# Reshaping a minibinder for a Uma2 family endonuclease

The starting design is a helical minibinder of 75 residues: MTREEKLAKLEEFIATTKEIVRRKERDPGVSPLTLEDVRNLLGLAQESYEIVKNGGELMAHKLSDFEAQINKFAQ

Its target is a Uma2 family endonuclease from Micromonospora, or possibly one domain of it: MARAMNISGELRAALRAPAREAGLHVLEAVNVRLRPGRIPIPDLVITGPIDFDELNVEAGDVRLVCEIITPSNASTDKVLKMHYYASAGIEWYLLVEQANGTLHLYRRQGGHYIEQCVTRPGDLLVLTEPVKVTIRPEELLP

Computed backbone of the complex, before any changes:
């Protein structure tokens, strides 16, 4: 719990200024309505304009979803969630390995996510969409 | 894990998930969302099999996530 929350917080901090420059919002642990009955709570999202007084963020307003994974989280339904995010038309998916901060960036093509790059500790993720930022995996760790 | 070991594991996942789908389809107590989940899980396992068969790589932890999901629905 604490490690994943720390990674999420560090990622939000890194994304805050670039998101503001792009007119976008970075939110943690919000309800995202993909369709009736499918309302997952991803670890972090980047959205366009939204109604901050609503309980749910609509999938159409989401530019990127981020999920933080562990090797031992047997109760997660990440393979199904990833499928549902792609089906809902969410363009970007970022997967963060909790243990070392390794970043897996995916872009949606034809209803599926296609891996664009893997960024390991010591390397740089250079993101140009949905925001312009450089992220170092090790800087997400305590 | 070798390519052959991944394919064998995915074949097992596919066979098991097909049986789970058949059981859920004939159970009137199963919610439509649950049935959709197991059907999608089957499709994802089949897709993953084709990726590995064609020399591609699976995302991190995908096999362990399949196993956990299949065990969840096997009840």
């Amino acid at each position: 719990m604490a490690r994943a929350m720390n990674i999420s917080g560090e990622l939000r901090a890194a994304l805050r200024a670039p998101a503001r420059e792009a007119g976008l919002h970075v939110l943690e642990a919000v309800n995202v309505r993909l369709r009736p009955g499918r309302i997952p709570i991803p670890d972090l999202v980047i959205t366009g304009p939204i109604d901050f007084d609503e309980l749910n963020v609509e999938a159409g307003d989401v530019r990127l979803v981020c999920e933080i994974i562990t090797p031992s989280n047997a109760s997660t339904d990440k393979v199904l969630k990833m499928h549902y995010y792609a089906s809902a038309g969410i363009e970007w998916y970022l997967l963060v390995e909790q243990a070392n901060g390794t970043l897996h960036l995916y872009r949606r093509q034809g209803g599926h996510y296609i891996e664009q790059c893997v960024t390991r500790p010591g390397d740089l993720l250079v993101l140009t969409e949905p925001v312009k930022v450089t992220i170092r995996p090790e800087e997400l760790l305590p | 894990m070798t390519r052959e070991e991944k394919l064998a594991k995915l074949e097992e996942f596919i066979a098991t998930t097909k049986e789970i789908v058949r059981r859920k389809e004939r159970d009137p107590g199963v919610s439509p969302l649950t049935l959709e989940d197991v059907r999608n899980l089957l499709g994802l396992a089949q897709e993953s099999y084709e990726i590995v068969k064609n020399g591609g790589e699976l995302m991190a932890h995908k096999l362990s996530d399949f196993e956990a999901q299949i065990n969840k629905f096997a009840q």

All structures and binding outcomes here come from computation, and none has been measured.

The binder rests on the target through helix 2, helix 3 and the loop between them. On helix 2, Glu36 and Asp37 meet arginines in a target loop, while Asn40 and Leu44 lie against a helical patch formed by the target's Val79, Leu80, His83 and Tyr84. Helix 3 follows the target from Ala74 to Leu80, and the binder's loop adds contacts through Met59 and His61.

Each variant is built on, and compared with, the best design so far, called the incumbent.

## 1. Position 61

Q: The binder's loop residue His61 lies against target Ile69 and Pro71. What does p.His61Gly do?

A: Computed binding holds about level, and the incumbent stays. Glycine only grazes target Pro71, while binder Met59 gains target Leu95. The histidine's contacts here seem to be dispensable.

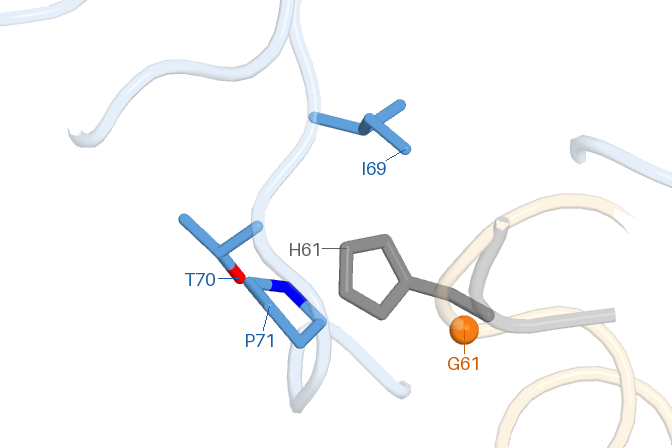
The p.His61Gly site, with the old side chain in gray, the new residue in orange and target Ile69, Thr70 and Pro71 in blue. Throughout, dashed lines are the polar contacts of just the one model drawn; the text follows the consensus of the predictions, so the two can differ.

## 2. Position 59

Q: In the same loop, Met59 touches target Met82 and Tyr106. How does p.Met59Leu fare?

A: The swap is expected to hurt and is dropped. Leucine keeps Tyr106 but loses Met82, although binder Gln69 gains a hydrogen bond to the backbone of target Ser75. A shorter, branched side chain may fit this spot less well.

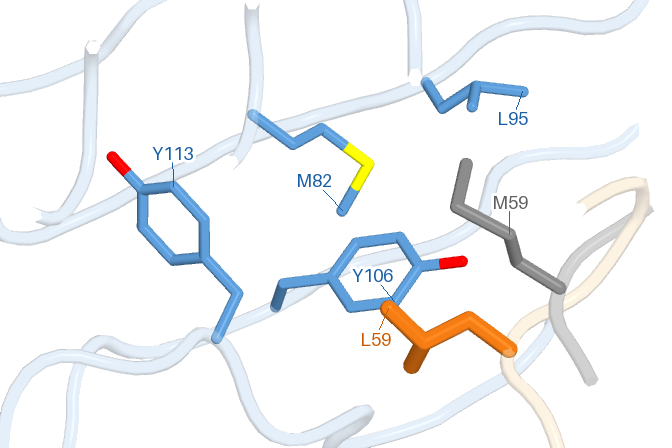
The p.Met59Leu swap among target Met82, Leu95, Tyr106 and Tyr113.

## 3. Position 69

Q: Gln69, on binder helix 3, hydrogen-bonds to the backbone of target Thr76 and rests on Asp77. What follows from p.Gln69Trp?

A: Computed binding goes down, so glutamine stays. Tryptophan finds no lasting partner, and binder Leu44 and His61 lose target Val79 and Ile69, respectively. A slim polar amide probably suits this stretch better than a bulky ring.

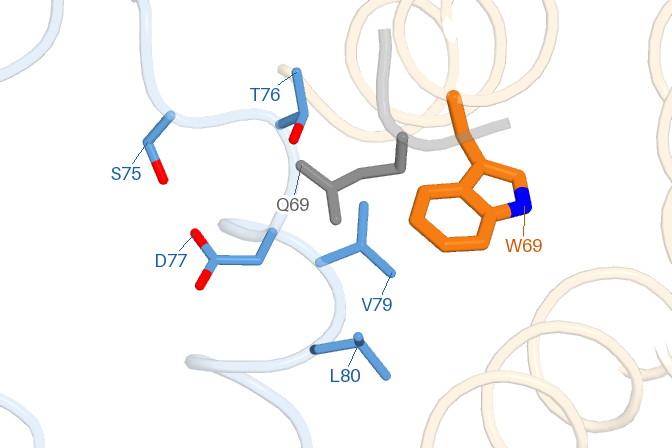
The p.Gln69Trp swap beside target Ser75, Thr76, Asp77, Val79 and Leu80.

## 4. Position 66

Q: Also on helix 3, Phe66 covers target Val79. What happens with p.Phe66Ser?

A: It is expected to hurt, and the incumbent stands. The binder shifts, with serine just brushing target Ala74, Ser75 and Thr76. Binder Leu41 gains target Thr76, but Leu44 and Asp65 leave target Val79, and His61 leaves target Ile69. The aromatic ring likely helps seat the binder.

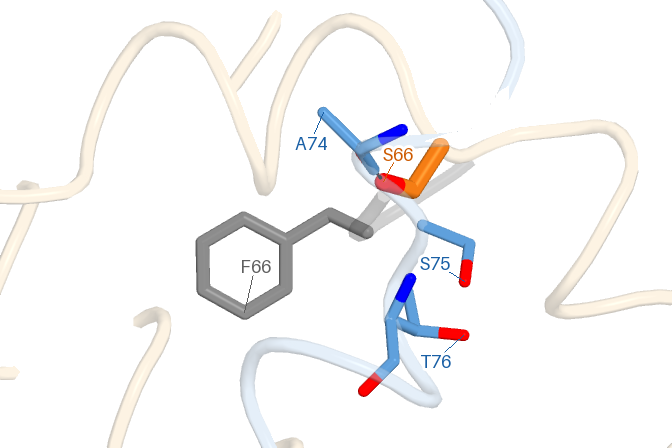
The p.Phe66Ser swap near target Ala74, Ser75 and Thr76, with the old binder overlaid on the new pose.

## 5. Position 41

Q: Leu41, on binder helix 2, makes only glancing contact with target Val79 and Leu80. What comes of p.Leu41Phe?

A: Computed binding goes up, making this variant the incumbent. Phenylalanine settles on Val79, probably because its larger nonpolar surface closes a gap. Binder Ala60 gains a backbone hydrogen bond to target Lys78, and His61 moves from target Ile69 to Val79 and Met82. Binder Asn40 and Met59 give up target His83 and Met82, respectively.

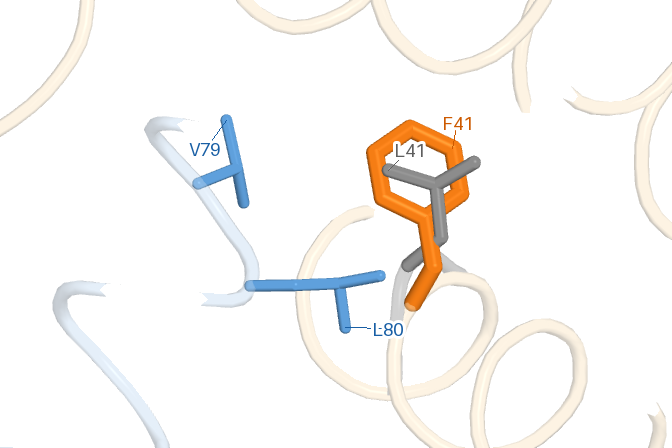
The p.Leu41Phe swap next to target Val79 and Leu80.

## 6. Positions 40, 61 and 65

Q: Binder Asn40 hydrogen-bonds to target Tyr84. His61 hydrogen-bonds to target Lys78 and touches Val79 and Met82, while Asp65, on helix 3, forms a salt bridge with that lysine. What if p.Asn40Phe, p.His61Trp and p.Asp65Leu come together?

A: Computed binding goes down sharply, and none is kept. The binder cannot be placed reliably. Trading polar partners for greasy side chains is a plausible cause, though no single swap can be blamed.

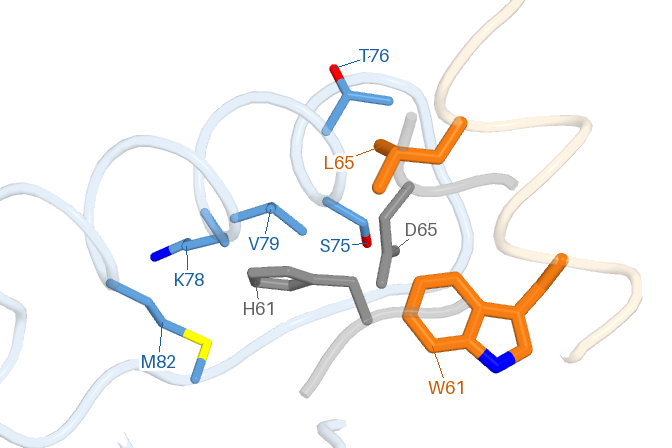
The p.Asp65Leu and p.His61Trp swaps with target Ser75, Thr76, Lys78, Val79 and Met82.

## 7. Position 60

Q: The backbone of Ala60, in the binder's loop, hydrogen-bonds to target Lys78. What is the effect of p.Ala60Pro?

A: This swap is expected to hurt, leaving the incumbent in place. Proline loses the bond and only skims target Glu115, which binder Met59 now touches. Binder His61 comes off target Val79 and Met82. In this setting, proline's rigid ring may bend the loop unfavorably.

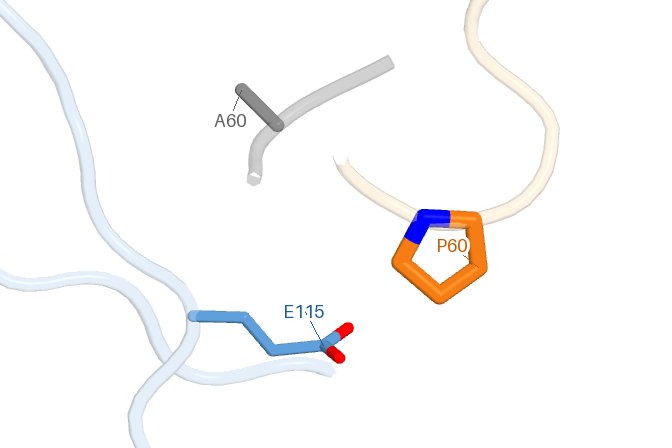
The p.Ala60Pro swap near target Glu115, with the old binder overlaid on the new pose.

## 8. Position 44

Q: Leu44, on binder helix 2, sits against target Val79 and His83. How does p.Leu44Glu turn out?

A: Computed binding goes far down, so leucine remains. No dependable pose emerges. Burying a charged carboxylate against this largely nonpolar patch is probably costly.

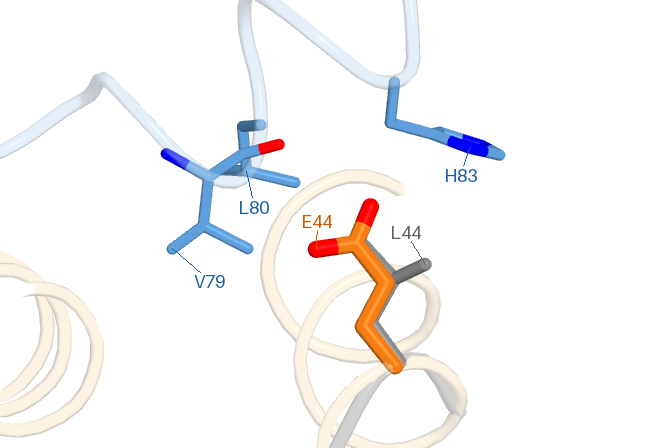
The p.Leu44Glu variant overlaid on the earlier pose, by target Val79, Leu80 and His83.

## 9. Position 62

Q: Lys62, on binder helix 3, has no lasting target contact in the incumbent. Does p.Lys62Ser matter?

A: Predicted binding is essentially unchanged, and the swap is not adopted. Serine finds no regular partner either, which suggests that this position contributes little.

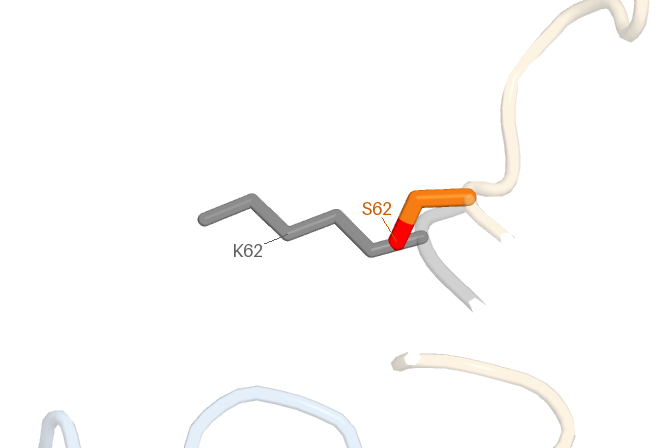
The p.Lys62Ser swap, with no target residue near enough to draw.

## 10. Position 60

Q: Binder Ala60 still holds target Lys78 through its backbone. What about p.Ala60Val?

A: Computed binding hardly moves, and alanine stays. Valine preserves the hydrogen bond and adds contact with target Met82, but that extra packing apparently counts for little.

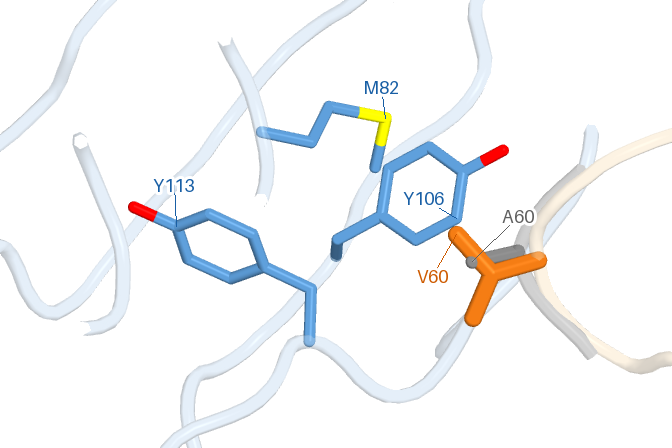
The p.Ala60Val swap with target Met82, Tyr106 and Tyr113.

## 11. Position 40

Q: Asn40, on binder helix 2, hydrogen-bonds to target Tyr84. Where does p.Asn40Thr lead?

A: It is expected to help and joins Phe41 in a new incumbent. Threonine gives up the hydrogen bond and nestles against target Leu80, His83 and Tyr84. Its methyl group likely supplies packing while the side chain remains small and partly polar.

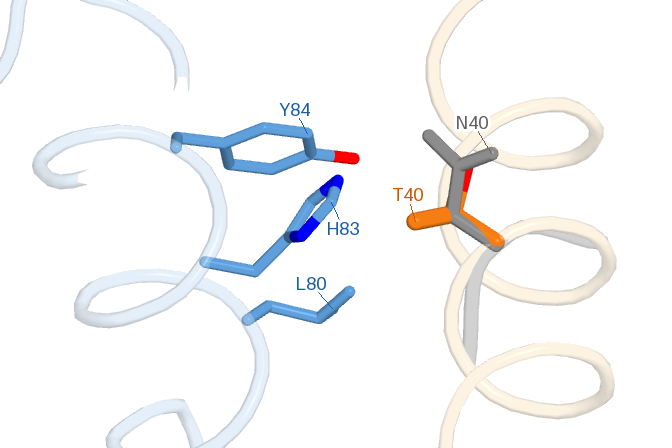
The p.Asn40Thr swap beside target Leu80, His83 and Tyr84.

## 12. Positions 47, 65 and 73

Q: Glu47, on binder helix 2, grazes target His112. On helix 3, Asp65 pairs with target Lys78, and Phe73 rests on target Leu80. What do p.Glu47Asp, p.Asp65Leu and p.Phe73Ala do jointly?

A: They are expected to hurt badly and are discarded. The binder shifts, positions 47 and 73 disengage, and Leu65 lies on target Ala74 and Val79. Binder Phe66 loses Val79, while Gln69 trades contacts with target Asp77 and Leu80 for new ones with Thr76. The lost salt bridge and aromatic packing may both contribute.

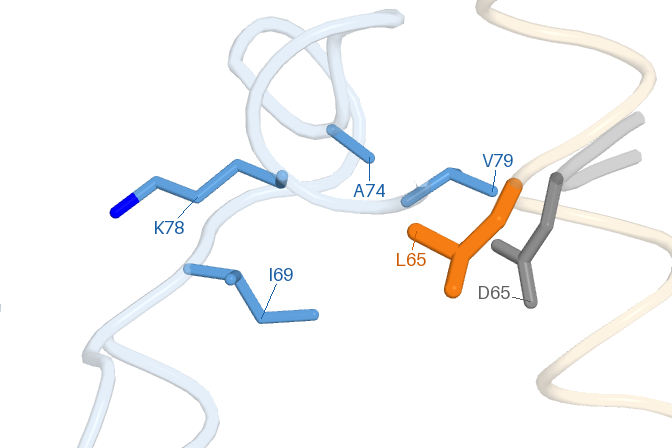
The p.Asp65Leu swap among target Ile69, Ala74, Lys78 and Val79.

## 13. Positions 60, 61 and 73

Q: Binder Ala60 bonds to target Lys78, His61 touches target Val79 and Met82, and Phe73 meets target Leu80. What results from combining p.Ala60Pro, p.His61Gly and p.Phe73Leu?

A: Computed binding goes up, and all three enter the incumbent. Pro60 and Gly61 have no stable target contact, and Leu73 only brushes Leu80. Binder Gln69, however, gains packing against target Asp77 and Val79 and a hydrogen bond to the Leu80 backbone.

Earlier, proline alone lowers computed binding and glycine alone is neutral. Perhaps a flexible glycine accommodates its rigid neighbor, or the smaller leucine lets helix 3 settle, but the credit cannot be divided.

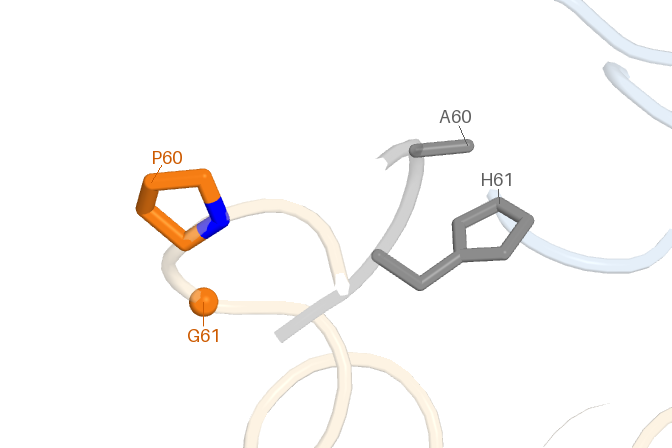
The p.His61Gly and p.Ala60Pro swaps, with the old binder overlaid on the new pose and no target residue near enough to draw.

## 14. Positions 33, 37 and 47

Q: On binder helix 2, the Leu33 backbone bonds to target Arg38. Asp37 forms a salt bridge with that arginine, touches target Leu80 and hydrogen-bonds to Tyr84, while Glu47 skims target His112. How do p.Leu33Thr, p.Asp37Val and p.Glu47His fare?

A: Computed binding goes down steeply, and the incumbent is retained. No trustworthy pose is found. Valine cannot replace the aspartate's polar bonds, making it a suspect, but its effect is not isolated.

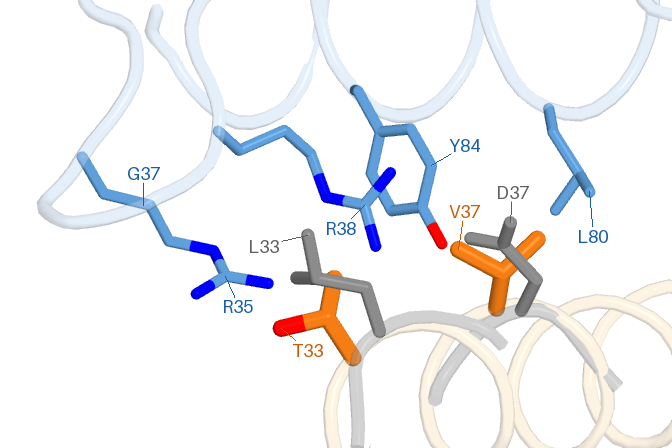
The p.Asp37Val and p.Leu33Thr swaps overlaid on the earlier pose, with target Arg35, Gly37, Arg38, Leu80 and Tyr84.

## 15. Positions 36, 47 and 72

Q: Binder Glu36 pairs with target Arg35 and Arg38, and Glu47 grazes target His112. Lys72, on helix 3, touches target Thr76 and pairs with Asp77. What happens with p.Glu36Met, p.Glu47Tyr and p.Lys72Ser?

A: The set is expected to hurt greatly and is left behind. The binder's placement becomes uncertain. Removing salt bridges from both helices is a likely reason, although the bulky tyrosine could also play a part.

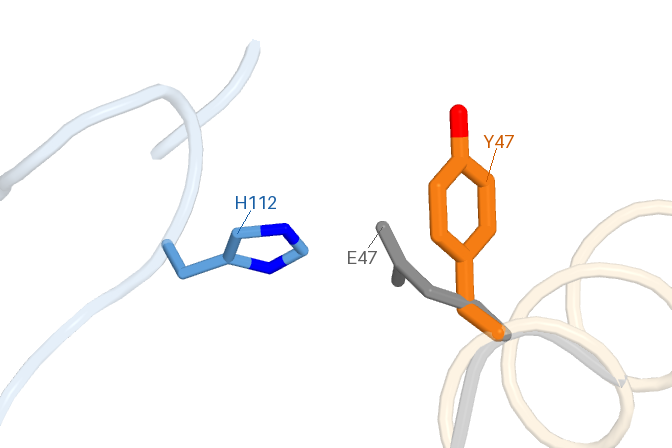
The p.Glu47Tyr swap overlaid on the earlier pose, near target His112.

## 16. Position 40

Q: Binder Thr40 lies against target Leu80, His83 and Tyr84. What does p.Thr40Ile bring?

A: Computed binding goes down by a wide margin, so threonine stays. Isoleucine touches the same residues, so the contacts do not explain the drop. The site may lack room for it, or may favor threonine's hydroxyl.

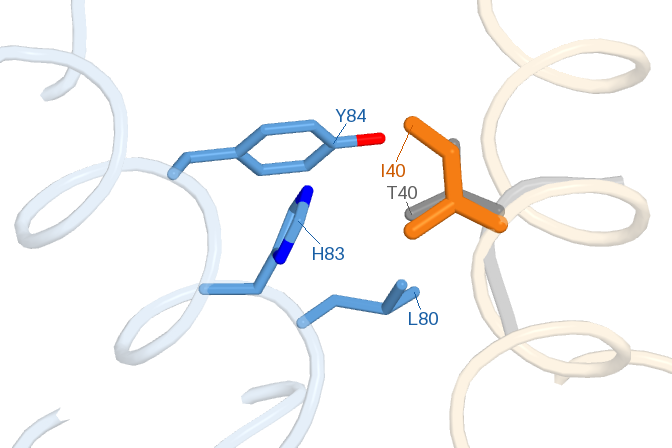
The p.Thr40Ile swap beside target Leu80, His83 and Tyr84.

## 17. Position 59

Q: The binder's loop residue Met59 now leans on target Glu115. What is the effect of p.Met59Pro?

A: Predicted binding stays about the same, as does the incumbent. Proline makes no lasting target contact, suggesting that the Glu115 contact adds little.

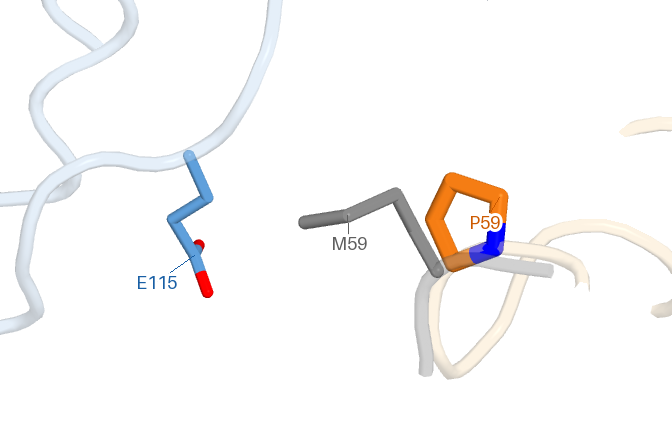
The p.Met59Pro swap near target Glu115.

## The resulting design and what the target favors

The best design overall is variant 13, which carries p.Asn40Thr, p.Leu41Phe, p.Ala60Pro, p.His61Gly and p.Phe73Leu. Its computed binding is far better than the starting design's, and its interface is predicted with confidence.

Final sequence: MTREEKLAKLEEFIATTKEIVRRKERDPGVSPLTLEDVRTFLGLAQESYEIVKNGGELMPGKLSDFEAQINKLAQ

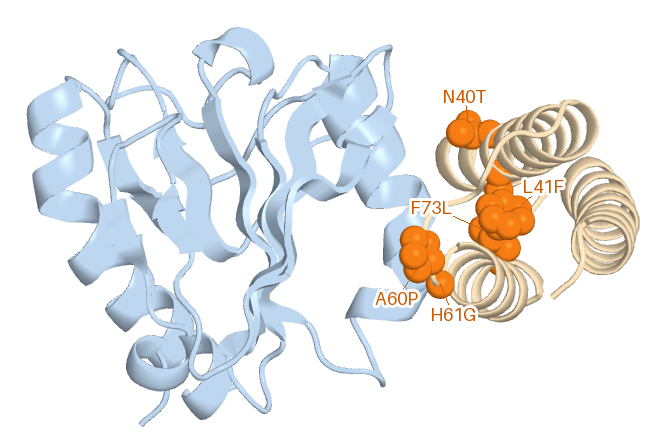
The whole final complex, with the target in pale blue, the binder in pale orange and side chains that differ from the start as orange spheres.

The predictions favor nonpolar cover for the target's helical patch: aromatic rings at binder positions 41 and 66 against target Val79, and leucine at 44 against target His83. Binder position 40 does best with small, partly polar threonine, ahead of both asparagine and isoleucine.

Around that center, they favor matched polar partners. Binder Gln69 bonds to target Asp77 and the backbone of Thr76 and Leu80. Acidic binder residues 36 and 37 face the target's Arg35 and Arg38 loop, Asp65 pairs with target Lys78, and Lys72 pairs with target Asp77. Support for these salt bridges comes only from combined swaps.

Binder position 62 appears tolerant, while the loop at 59 to 61 depends on context and can shed contacts in an improved design. The predictions argue against a negative charge at 44, a small polar residue at 66, a bulky ring at 69, a larger greasy residue at 40, and combinations that strip away the salt bridges.